Nanobody variants against BaeR

The target is BaeR, a transcriptional regulatory protein from Gammaproteobacteria, shown here as the sequence used, which may be one domain of it: MNSCTPTIVVVDDSPAVRRFFKTSMAPLDVHVLLFATAEESLAYLNDSEAALVFLDIIMPGKDGLTFLEEFRRNPLHQHTPVIMISAKDYRQDRSIAKRLGATEFVAKPVAGKTIQDLAVKYTHAQVRQAAAG

The starting nanobody, numbered sequentially from its first residue like the target, was: QVQLVESGGGLVQSGDSLRLSCTASGRTSSIYILGWYRQAPGKRRELVADISKVGLANYADSVKGRFTISRDNTKDTVYLQMNSLKPEDTAVYYCNALLRGSDDDYWGKGTQVTVSS

Predicted starting complex, target first:
């Protein structure tokens, strides 16, 4: 094996969005973990590496900006790529995310191809040989 | 909507200290980042320091070690403690707020800081 399969974490309170992200990345050789809440994802991420995090801003309880701030305080995740996903493209939301250490900011709806391109860009994931058809 | 009111500016000697305050009113629960910018005559407005609602501070290189930003969320107030002031710190200092879910910038009217040599 020439590389480890990267783990990609998706944090979004919408089951449909979580499924869409997983389905969009199915052609890639990645492990996709789905979390409905910031709290559940941080419980996992506090002790686990991730190659990439897709993170919704608006969630019940702890929102994505608060997540990002806590996430970046963990030395394990100082450089972990985080892509913020938002239903609204507010200029100040982008500015806040950037200051808190987000890697990119993407407005919903997100095309499946865009999700794949971002996953490959930040994790260098390979296409699954059987899924390439 | 948020309103920001600065205070604490003035004329001081090189090496002196000043403390600036900025109090926010209005939709203050949406404020995520409070901060200070400054603008000297003929120069662009530049970031001095800012601080998140949970206390994560960021500083311009030119002020690190001399300035300290702090925030009292119970009073919706941000403070800038400016020590070891230099003539180069002379500027109008503006309070700034970044609100989640907004396309608008929120600025105070500014307070003058003048440092004589």
């Amino acid at each position: 094996m020439n590389s480890c399969t990267p783990t990609i974490v998706v944090v979004d309170d919408s089951p449909a969005v979580r499924r869409f992200f997983k389905t969009s990345m199915a052609p890639l050789d990645v492990h996709v973990l789905l979390f409905a809440t910031a709290e559940e994802s941080l419980a996992y991420l506090n002790d686990s590496e991730a190659a990439l995090v897709f993170l919704d801003i608006i969630m019940p309880g702890k929102d994505g900006l608060t997540f990002l701030e806590e996430f970046r305080r963990n030395p394990l995740h100082q450089h972990t790529p985080v892509i913020m996903i938002s239903a609204k493209d507010y200029r100040q939301d982008r500015s806040i995310a950037k200051r808190l250490g987000a890697t990119e900011f993407v407005a919903k709806p997100v095309a499946g191809k865009t999700i794949q391109d971002l996953a490959v860009k930040y994790t260098h994931a390979q296409v699954r040989q059987a899924a390439a058809g | 909507q948020v309103q920001l009111v600065e205070s604490g500016g003035g004329l001081v000697q090189s090496g002196d200290s000043l403390r600036l305050s900025c109090t926010a009113s209005g939709r203050t629960s949406s404020i995520y980042i409070l901060g200070w910018y400054r603008q000297a005559p003929g120069k662009r407005r530049e970031l001095v320091a800012d601080i998140s609602k949970v206390g994560l501070a960021n500083y311009a290189d030119s002020v690190k070690g001399r300035f300290t930003i702090s925030r009292d969320n119970t009073k919706d107030t941000v403070y800038l403690q400016m020590n070891s002031l230099k003539p180069e710190d002379t500027a109008v200092y503006y309070c700034n707020a970044l609100l989640r879910g907004s396309d608008d910038d929120y600025w105070g009217k500014g307070t003058q800081v003048t440092v004589s040599s």

Every structure and every ranking below was computed, and nothing was measured in a laboratory.

The first variant carried one swap in CDR3, Leu98 to Val. It was a poorer predicted binder than the starting design, which remained the current lead. Leu98 had packed against the target's Gln92 and Ile96, and Val98 still did. The visible losses were elsewhere: binder Tyr32 no longer hydrogen-bonded to target Thr66, and the backbone of Asp104 let go of Gln92. Those lost polar contacts may account for the drop, though the contacts don't show how residue 98 caused them.

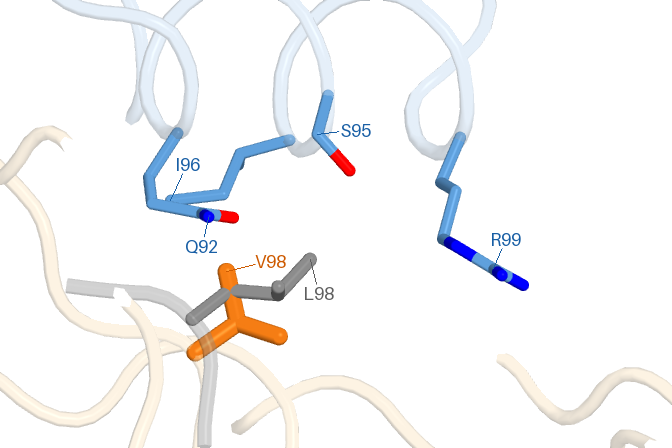
Leu98 to Val, with the old side chain in gray, the new one in orange and the target's Gln92, Ser95, Ile96 and Arg99 in blue. Throughout, dashed lines are the polar contacts of just the one model drawn; a bond that most other predictions lack is treated as absent in the text.

Next came three swaps together: Ile33 to Arg in CDR1, Lys53 to Arg in CDR2 and Gly101 to Leu in CDR3. The result was a much poorer predicted binder, with no reliable placement on the target, so the lead was unchanged. In the lead, Ile33 packed on target Ile96 and Arg99, Lys53 only grazed Thr66, and the backbone of Gly101 hydrogen-bonded to Asp93. A likely contributor is Arg33, which would bring positive charge toward the target's own Arg99, but the three swaps were not separated.

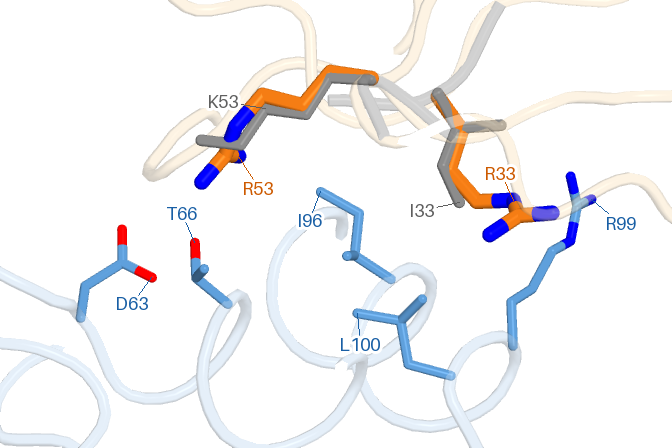
Ile33 to Arg and Lys53 to Arg, with the variant laid onto the earlier design's pose near target Asp63, Thr66, Ile96, Arg99 and Leu100.

Gly101 to Arg was then tried alone, and it was about as good a predicted binder as the lead, so it was not carried forward. The new side chain packed on target Ile58 and Tyr90, while the backbone of residue 101 kept its hydrogen bond to Asp93. Against that, binder Tyr32 lost its contacts with Leu65 and a hydrogen bond to the backbone of Thr66. Gains and losses may simply have offset each other.

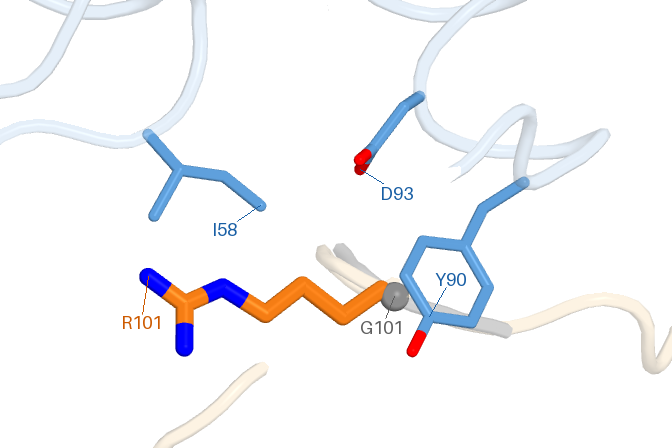
Gly101 to Arg, shown with target Ile58, Tyr90 and Asp93.

Another CDR3 swap, Arg100 to Ile, made a poorer predicted binder, and the lead stood. Both side chains packed on target Leu65. With Ile100 in place, binder Lys53 formed a salt bridge with Asp63, but Tyr32 lost its hydrogen bonds to Thr66 and Asp50 no longer packed on Arg99. Isoleucine has neither the charge nor the hydrogen-bonding groups of arginine, which probably matters beside a polar, partly acidic surface.

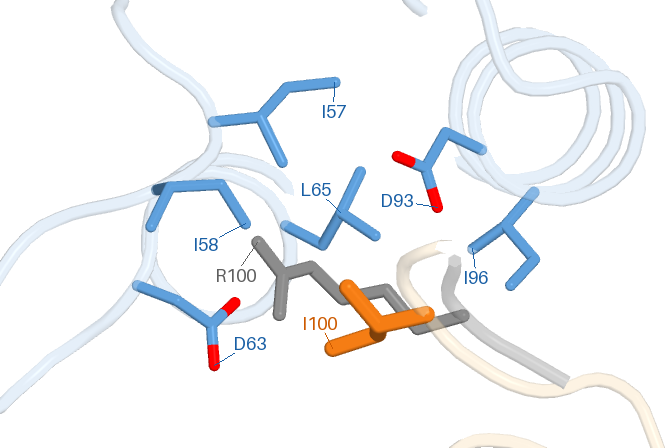
Arg100 to Ile, shown with target Ile57, Ile58, Asp63, Leu65, Asp93 and Ile96.

Asp105 to Glu, near the end of CDR3, left the predicted binding about level with the lead, which was kept. Asp105 had hydrogen-bonded to target Gln92, whereas Glu105 made only slight contact with it. The two side chains carry the same charge and differ by one carbon in length, so a small effect is unsurprising.

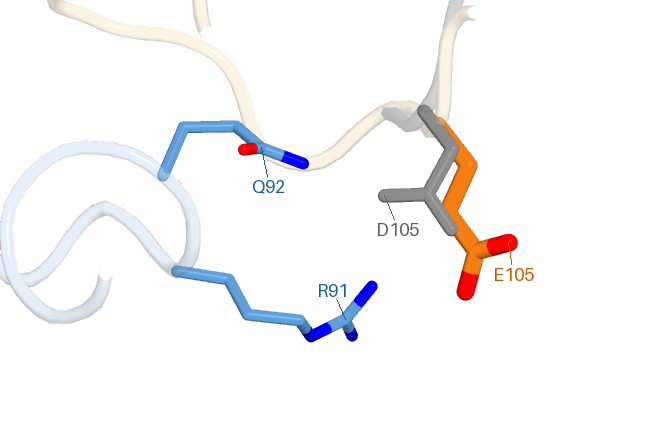
Asp105 to Glu, shown with target Arg91 and Gln92.

The same Asp105 to Glu swap returned alongside Ile33 to Leu and Gly101 to Ile. This variant was a much poorer predicted binder, again without a dependable pose, and was dropped. Since Glu105 had been harmless alone, suspicion falls on the other two, which the variant cannot tell apart. Leucine is as greasy as isoleucine but differently branched, so the fit against target Ile96 and Arg99 may be exacting.

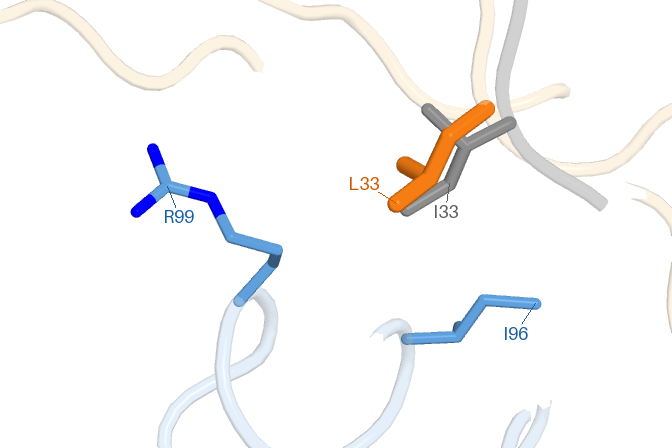
Ile33 to Leu, shown with target Ile96 and Arg99.

Tyr32 to Trp, Gly101 to His and Asp105 to Glu were combined next. Predicted binding was much poorer, the pose could not be trusted, and the lead held. In the lead, Tyr32 packed on target Leu65, Ile96 and Leu100 and hydrogen-bonded to Thr66, Glu69 and the backbone of Leu65. Tryptophan is aromatic too, but it is bulkier and lacks tyrosine's hydroxyl, a plausible handicap here. His101 may also have contributed.

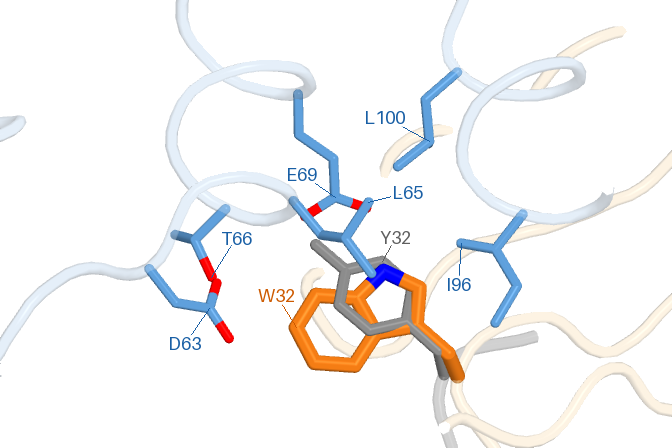
Tyr32 to Trp, shown with target Asp63, Leu65, Thr66, Glu69, Ile96 and Leu100.

In CDR2, Leu56 to Val gave a better predicted binder, and it became the current lead. Leu56 had packed on target Glu69; Val56 made only light contact with Glu69 and Arg73, and Tyr32 lost a hydrogen bond to the backbone of Thr66. The contacts therefore do not explain the gain.

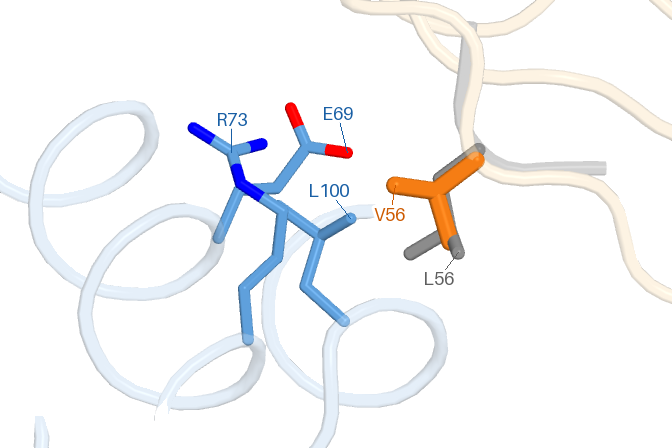
Leu56 to Val, shown with target Glu69, Arg73 and Leu100.

On this new lead, Ser102 to Asp in CDR3 produced an equally good predicted binder, and the lead was retained. Residue 102 holds target Gln92 through a hydrogen bond between the two backbones, and that bond and the packing on Gln92 both survived. Asp105 also gained a hydrogen bond to Gln92. Because the main hold is through backbone, the side chain probably has some freedom.

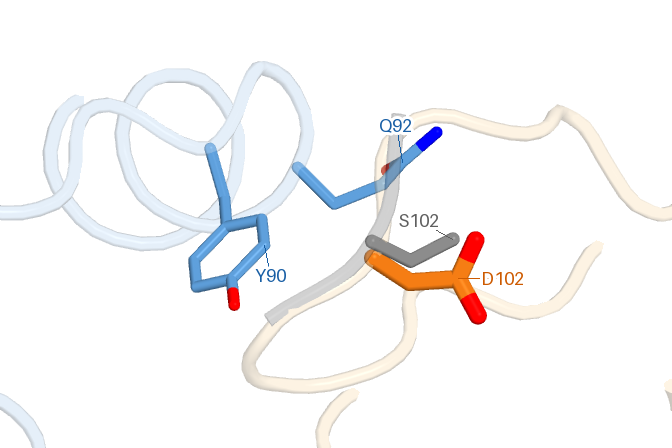
Ser102 to Asp, shown with target Tyr90 and Gln92.

Three CDR3 swaps followed: Leu99 to Ile, Ser102 to Lys and Asp104 to Phe. Together they made a much poorer predicted binder, and none was kept. Lys102 preserved the backbone pairing with target Gln92, and the backbone of Phe104 still bonded to the same residue. Ile99 lost the backbone hydrogen bond that Leu99 had made there, and binder Ile33 stopped packing on Ile96. These changes look too modest to explain so large a fall, and the swaps cannot be ranked for blame.

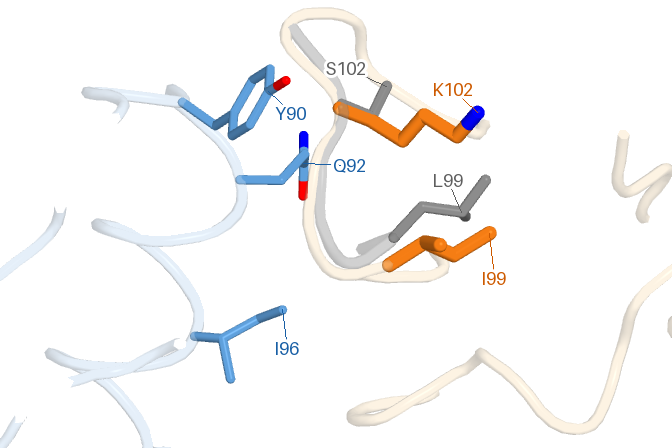
Ser102 to Lys and Leu99 to Ile, shown with target Tyr90, Gln92 and Ile96.

Val54 to Leu in CDR2 was paired with a second try of Gly101 to Arg. The pair was a better predicted binder, and both swaps were carried forward. Leu54 packed on target Glu69, as Val54 had; Arg101 again reached Ile58 and Tyr90 with its backbone still bonded to Asp93, and Tyr32 now packed on Thr66. Arg101 had been neutral on the starting design, so Leu54's larger greasy surface may have helped, but the pair was never split on this lead.

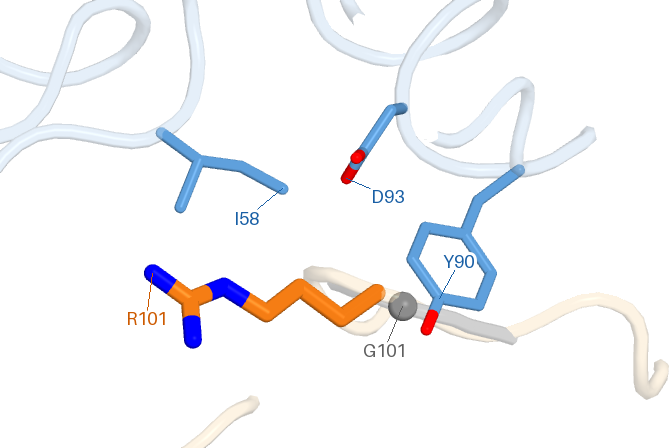
Gly101 to Arg, shown with target Ile58, Tyr90 and Asp93.

The next variant joined Ser52 to Ala in CDR2 with Leu98 to Val and Asp104 to Asn in CDR3. It was a better predicted binder and became the current lead with all three swaps. On paper much was given up: Ser52's hydrogen bond to target Glu69, the backbone bonds of residues 99 and 104 to Gln92, and Asp105's salt bridge with Arg91. In return, the backbone of Lys53 bonded to Glu69, Leu54 packed on Thr66, and Tyr32 bonded to the backbone of Leu65. The gain may lie in that firmer CDR1 and CDR2 contact. Val98, unfavorable earlier, was evidently tolerated in this company.

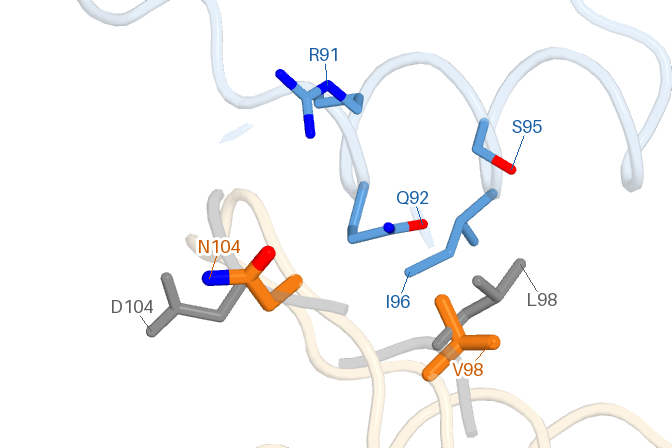
Leu98 to Val and Asp104 to Asn, shown with target Arg91, Gln92, Ser95 and Ile96.

Ala52 to Asp was tested alone and was a much poorer predicted binder, so Ala52 stayed. Asp52 did form a salt bridge with target Arg99, and CDR3 regained contacts with Tyr90, Arg91 and Gln92. Yet Tyr32 lost its grip on Leu65 and Thr66. Ala52 had sat lightly against Glu69, so a second negative charge there was probably unwelcome.

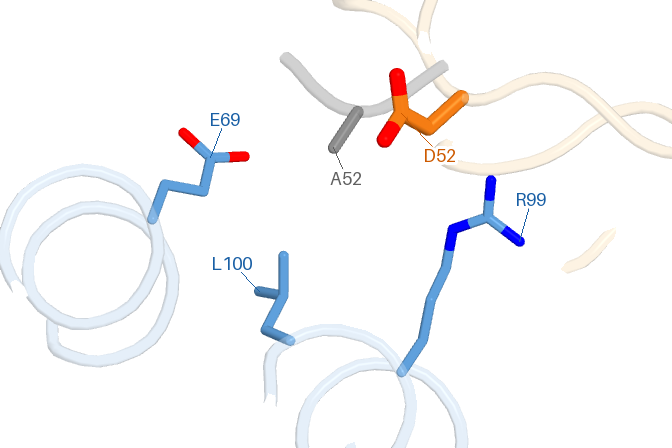
Ala52 to Asp, shown with target Glu69, Arg99 and Leu100.

Tyr32 to Arg and Lys53 to Arg came as a pair, and predicted binding was much poorer; the lead was unchanged. Arg32 made a salt bridge with target Asp63, bonded to Thr66 and packed on Ile96, but the broad contact of Tyr32 with Leu65, Glu69 and Leu100 was gone. Arg53 merely brushed Glu69, and Leu54 also lost contacts. One new charge pair probably could not replace an aromatic ring in a largely greasy pocket, though Arg53 may share the blame.

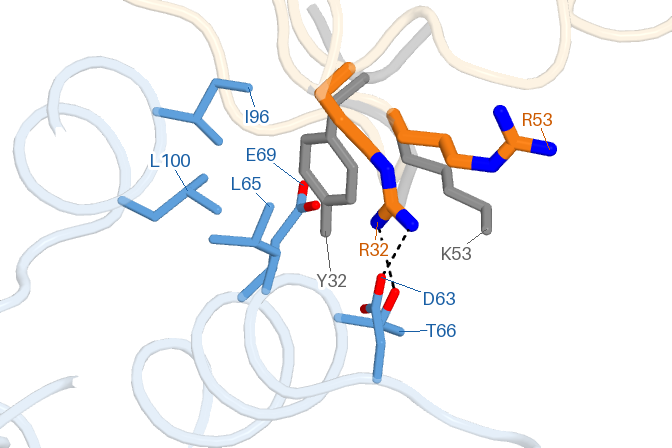
Tyr32 to Arg and Lys53 to Arg, shown with target Asp63, Leu65, Thr66, Glu69, Ile96 and Leu100.

Arg100 to Asn and Asp103 to Val, both in CDR3, gave a poorer predicted binder and were set aside. Arg100 had formed a salt bridge with target Asp63 and packed on Leu65, whereas Asn100 made only faint contacts. Val103 kept its backbone bond to Arg91 but lost the one from Asp103's side chain to Arg91's backbone. Arg101's salt bridges with Asp63 and Asp93 disappeared as well. Losing charge opposite charged target residues fits the result, without dividing it between the swaps.

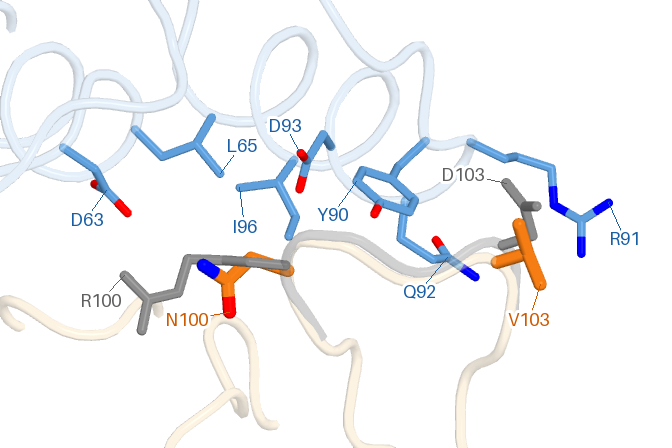
Arg100 to Asn and Asp103 to Val, shown with target Asp63, Leu65, Tyr90, Arg91, Gln92, Asp93 and Ile96.

Tyr32 to Leu, this time alone, was a much poorer predicted binder than the lead. Leu32 still packed on target Leu65 and Ile96, but the hydrogen bonds to Glu69 and the backbone of Leu65 were lost, along with packing on Thr66 and Leu100. Leucine is greasy but has no hydroxyl and no ring, so grease alone was probably not enough.

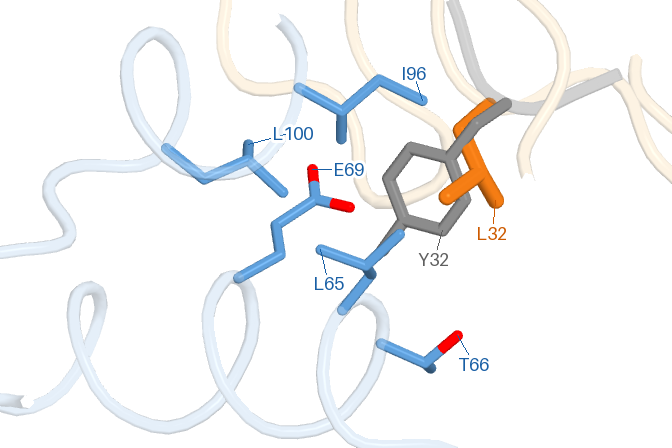
Tyr32 to Leu, shown with target Leu65, Thr66, Glu69, Ile96 and Leu100.

Val56 to Arg left predicted binding about the same, and Val56 was kept. The backbone bonds from residue 56 to target Glu69 and Arg99 were unchanged. Arg56 also bonded to the backbone of Leu100, but it placed its positive charge close to Arg99, and the two effects may have cancelled.

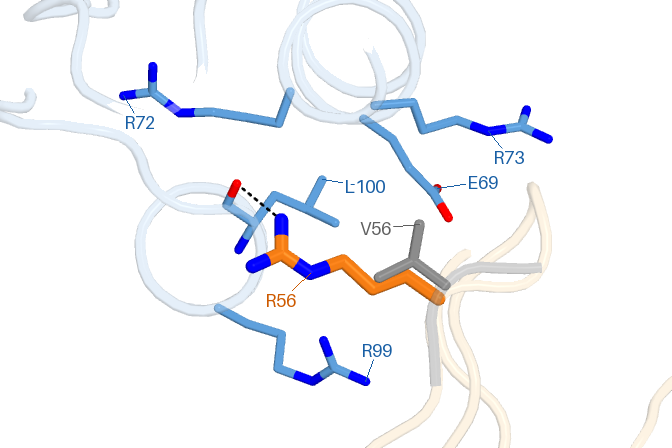
Val56 to Arg, shown with target Glu69, Arg72, Arg73, Arg99 and Leu100.

The best design overall was therefore the lead carrying Ser52 to Ala, Val54 to Leu, Leu56 to Val, Leu98 to Val, Gly101 to Arg and Asp104 to Asn, a much better predicted binder than the starting nanobody: QVQLVESGGGLVQSGDSLRLSCTASGRTSSIYILGWYRQAPGKRRELVADIAKLGVANYADSVKGRFTISRDNTKDTVYLQMNSLKPEDTAVYYCNAVLRRSDNDYWGKGTQVTVSS

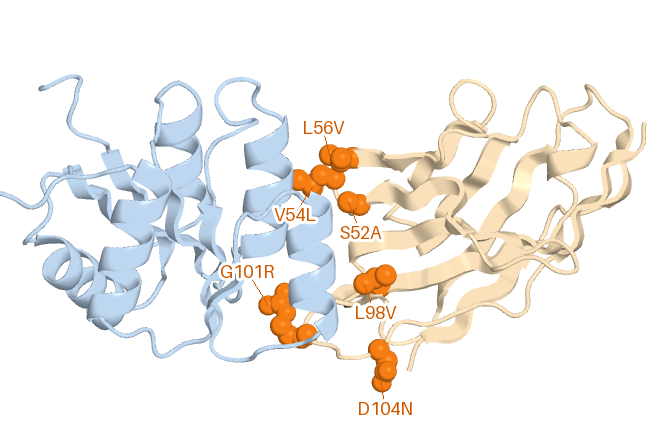
The whole final complex, with the target in pale blue, the binder in pale orange and the side chains that differ from the start as orange spheres.

What the predictions favor on this target is, above all, a tyrosine at binder position 32, set among Leu65, Thr66, Glu69, Ile96 and Leu100. Leucine there was much poorer alone, and tryptophan and arginine appeared only in failing combinations. Beside it, Ile33 packs on Ile96 and Arg99; arginine and leucine also failed there, though never on their own.

In CDR2, the predictions favor a small, uncharged residue at position 52 and disfavor aspartate near Glu69. Leu54 suits the surface around Thr66, Glu69 and Glu70, although it arrived with another swap. Valine improved on leucine at position 56, where arginine was equally acceptable. Asp50, never varied, pairs with Arg99.

In CDR3, positive side chains at positions 100 and 101 face the target's acidic Asp63 and Asp93. Replacing Arg100 was unfavorable both times, once alongside another swap. Arg101 was neutral alone and part of a better pair later, while leucine, isoleucine and histidine there occurred only in failing groups. Asp103 is best kept for Arg91, with the caution that it was tested only in company. Positions 102 and 105 tolerated the single swaps tried. Valine at 98 depends on its surroundings, having been poorer alone but part of a better combination. The main things to avoid are losing Tyr32, adding negative charge beside Glu69, and stripping positive charge from the part of CDR3 that faces the aspartates.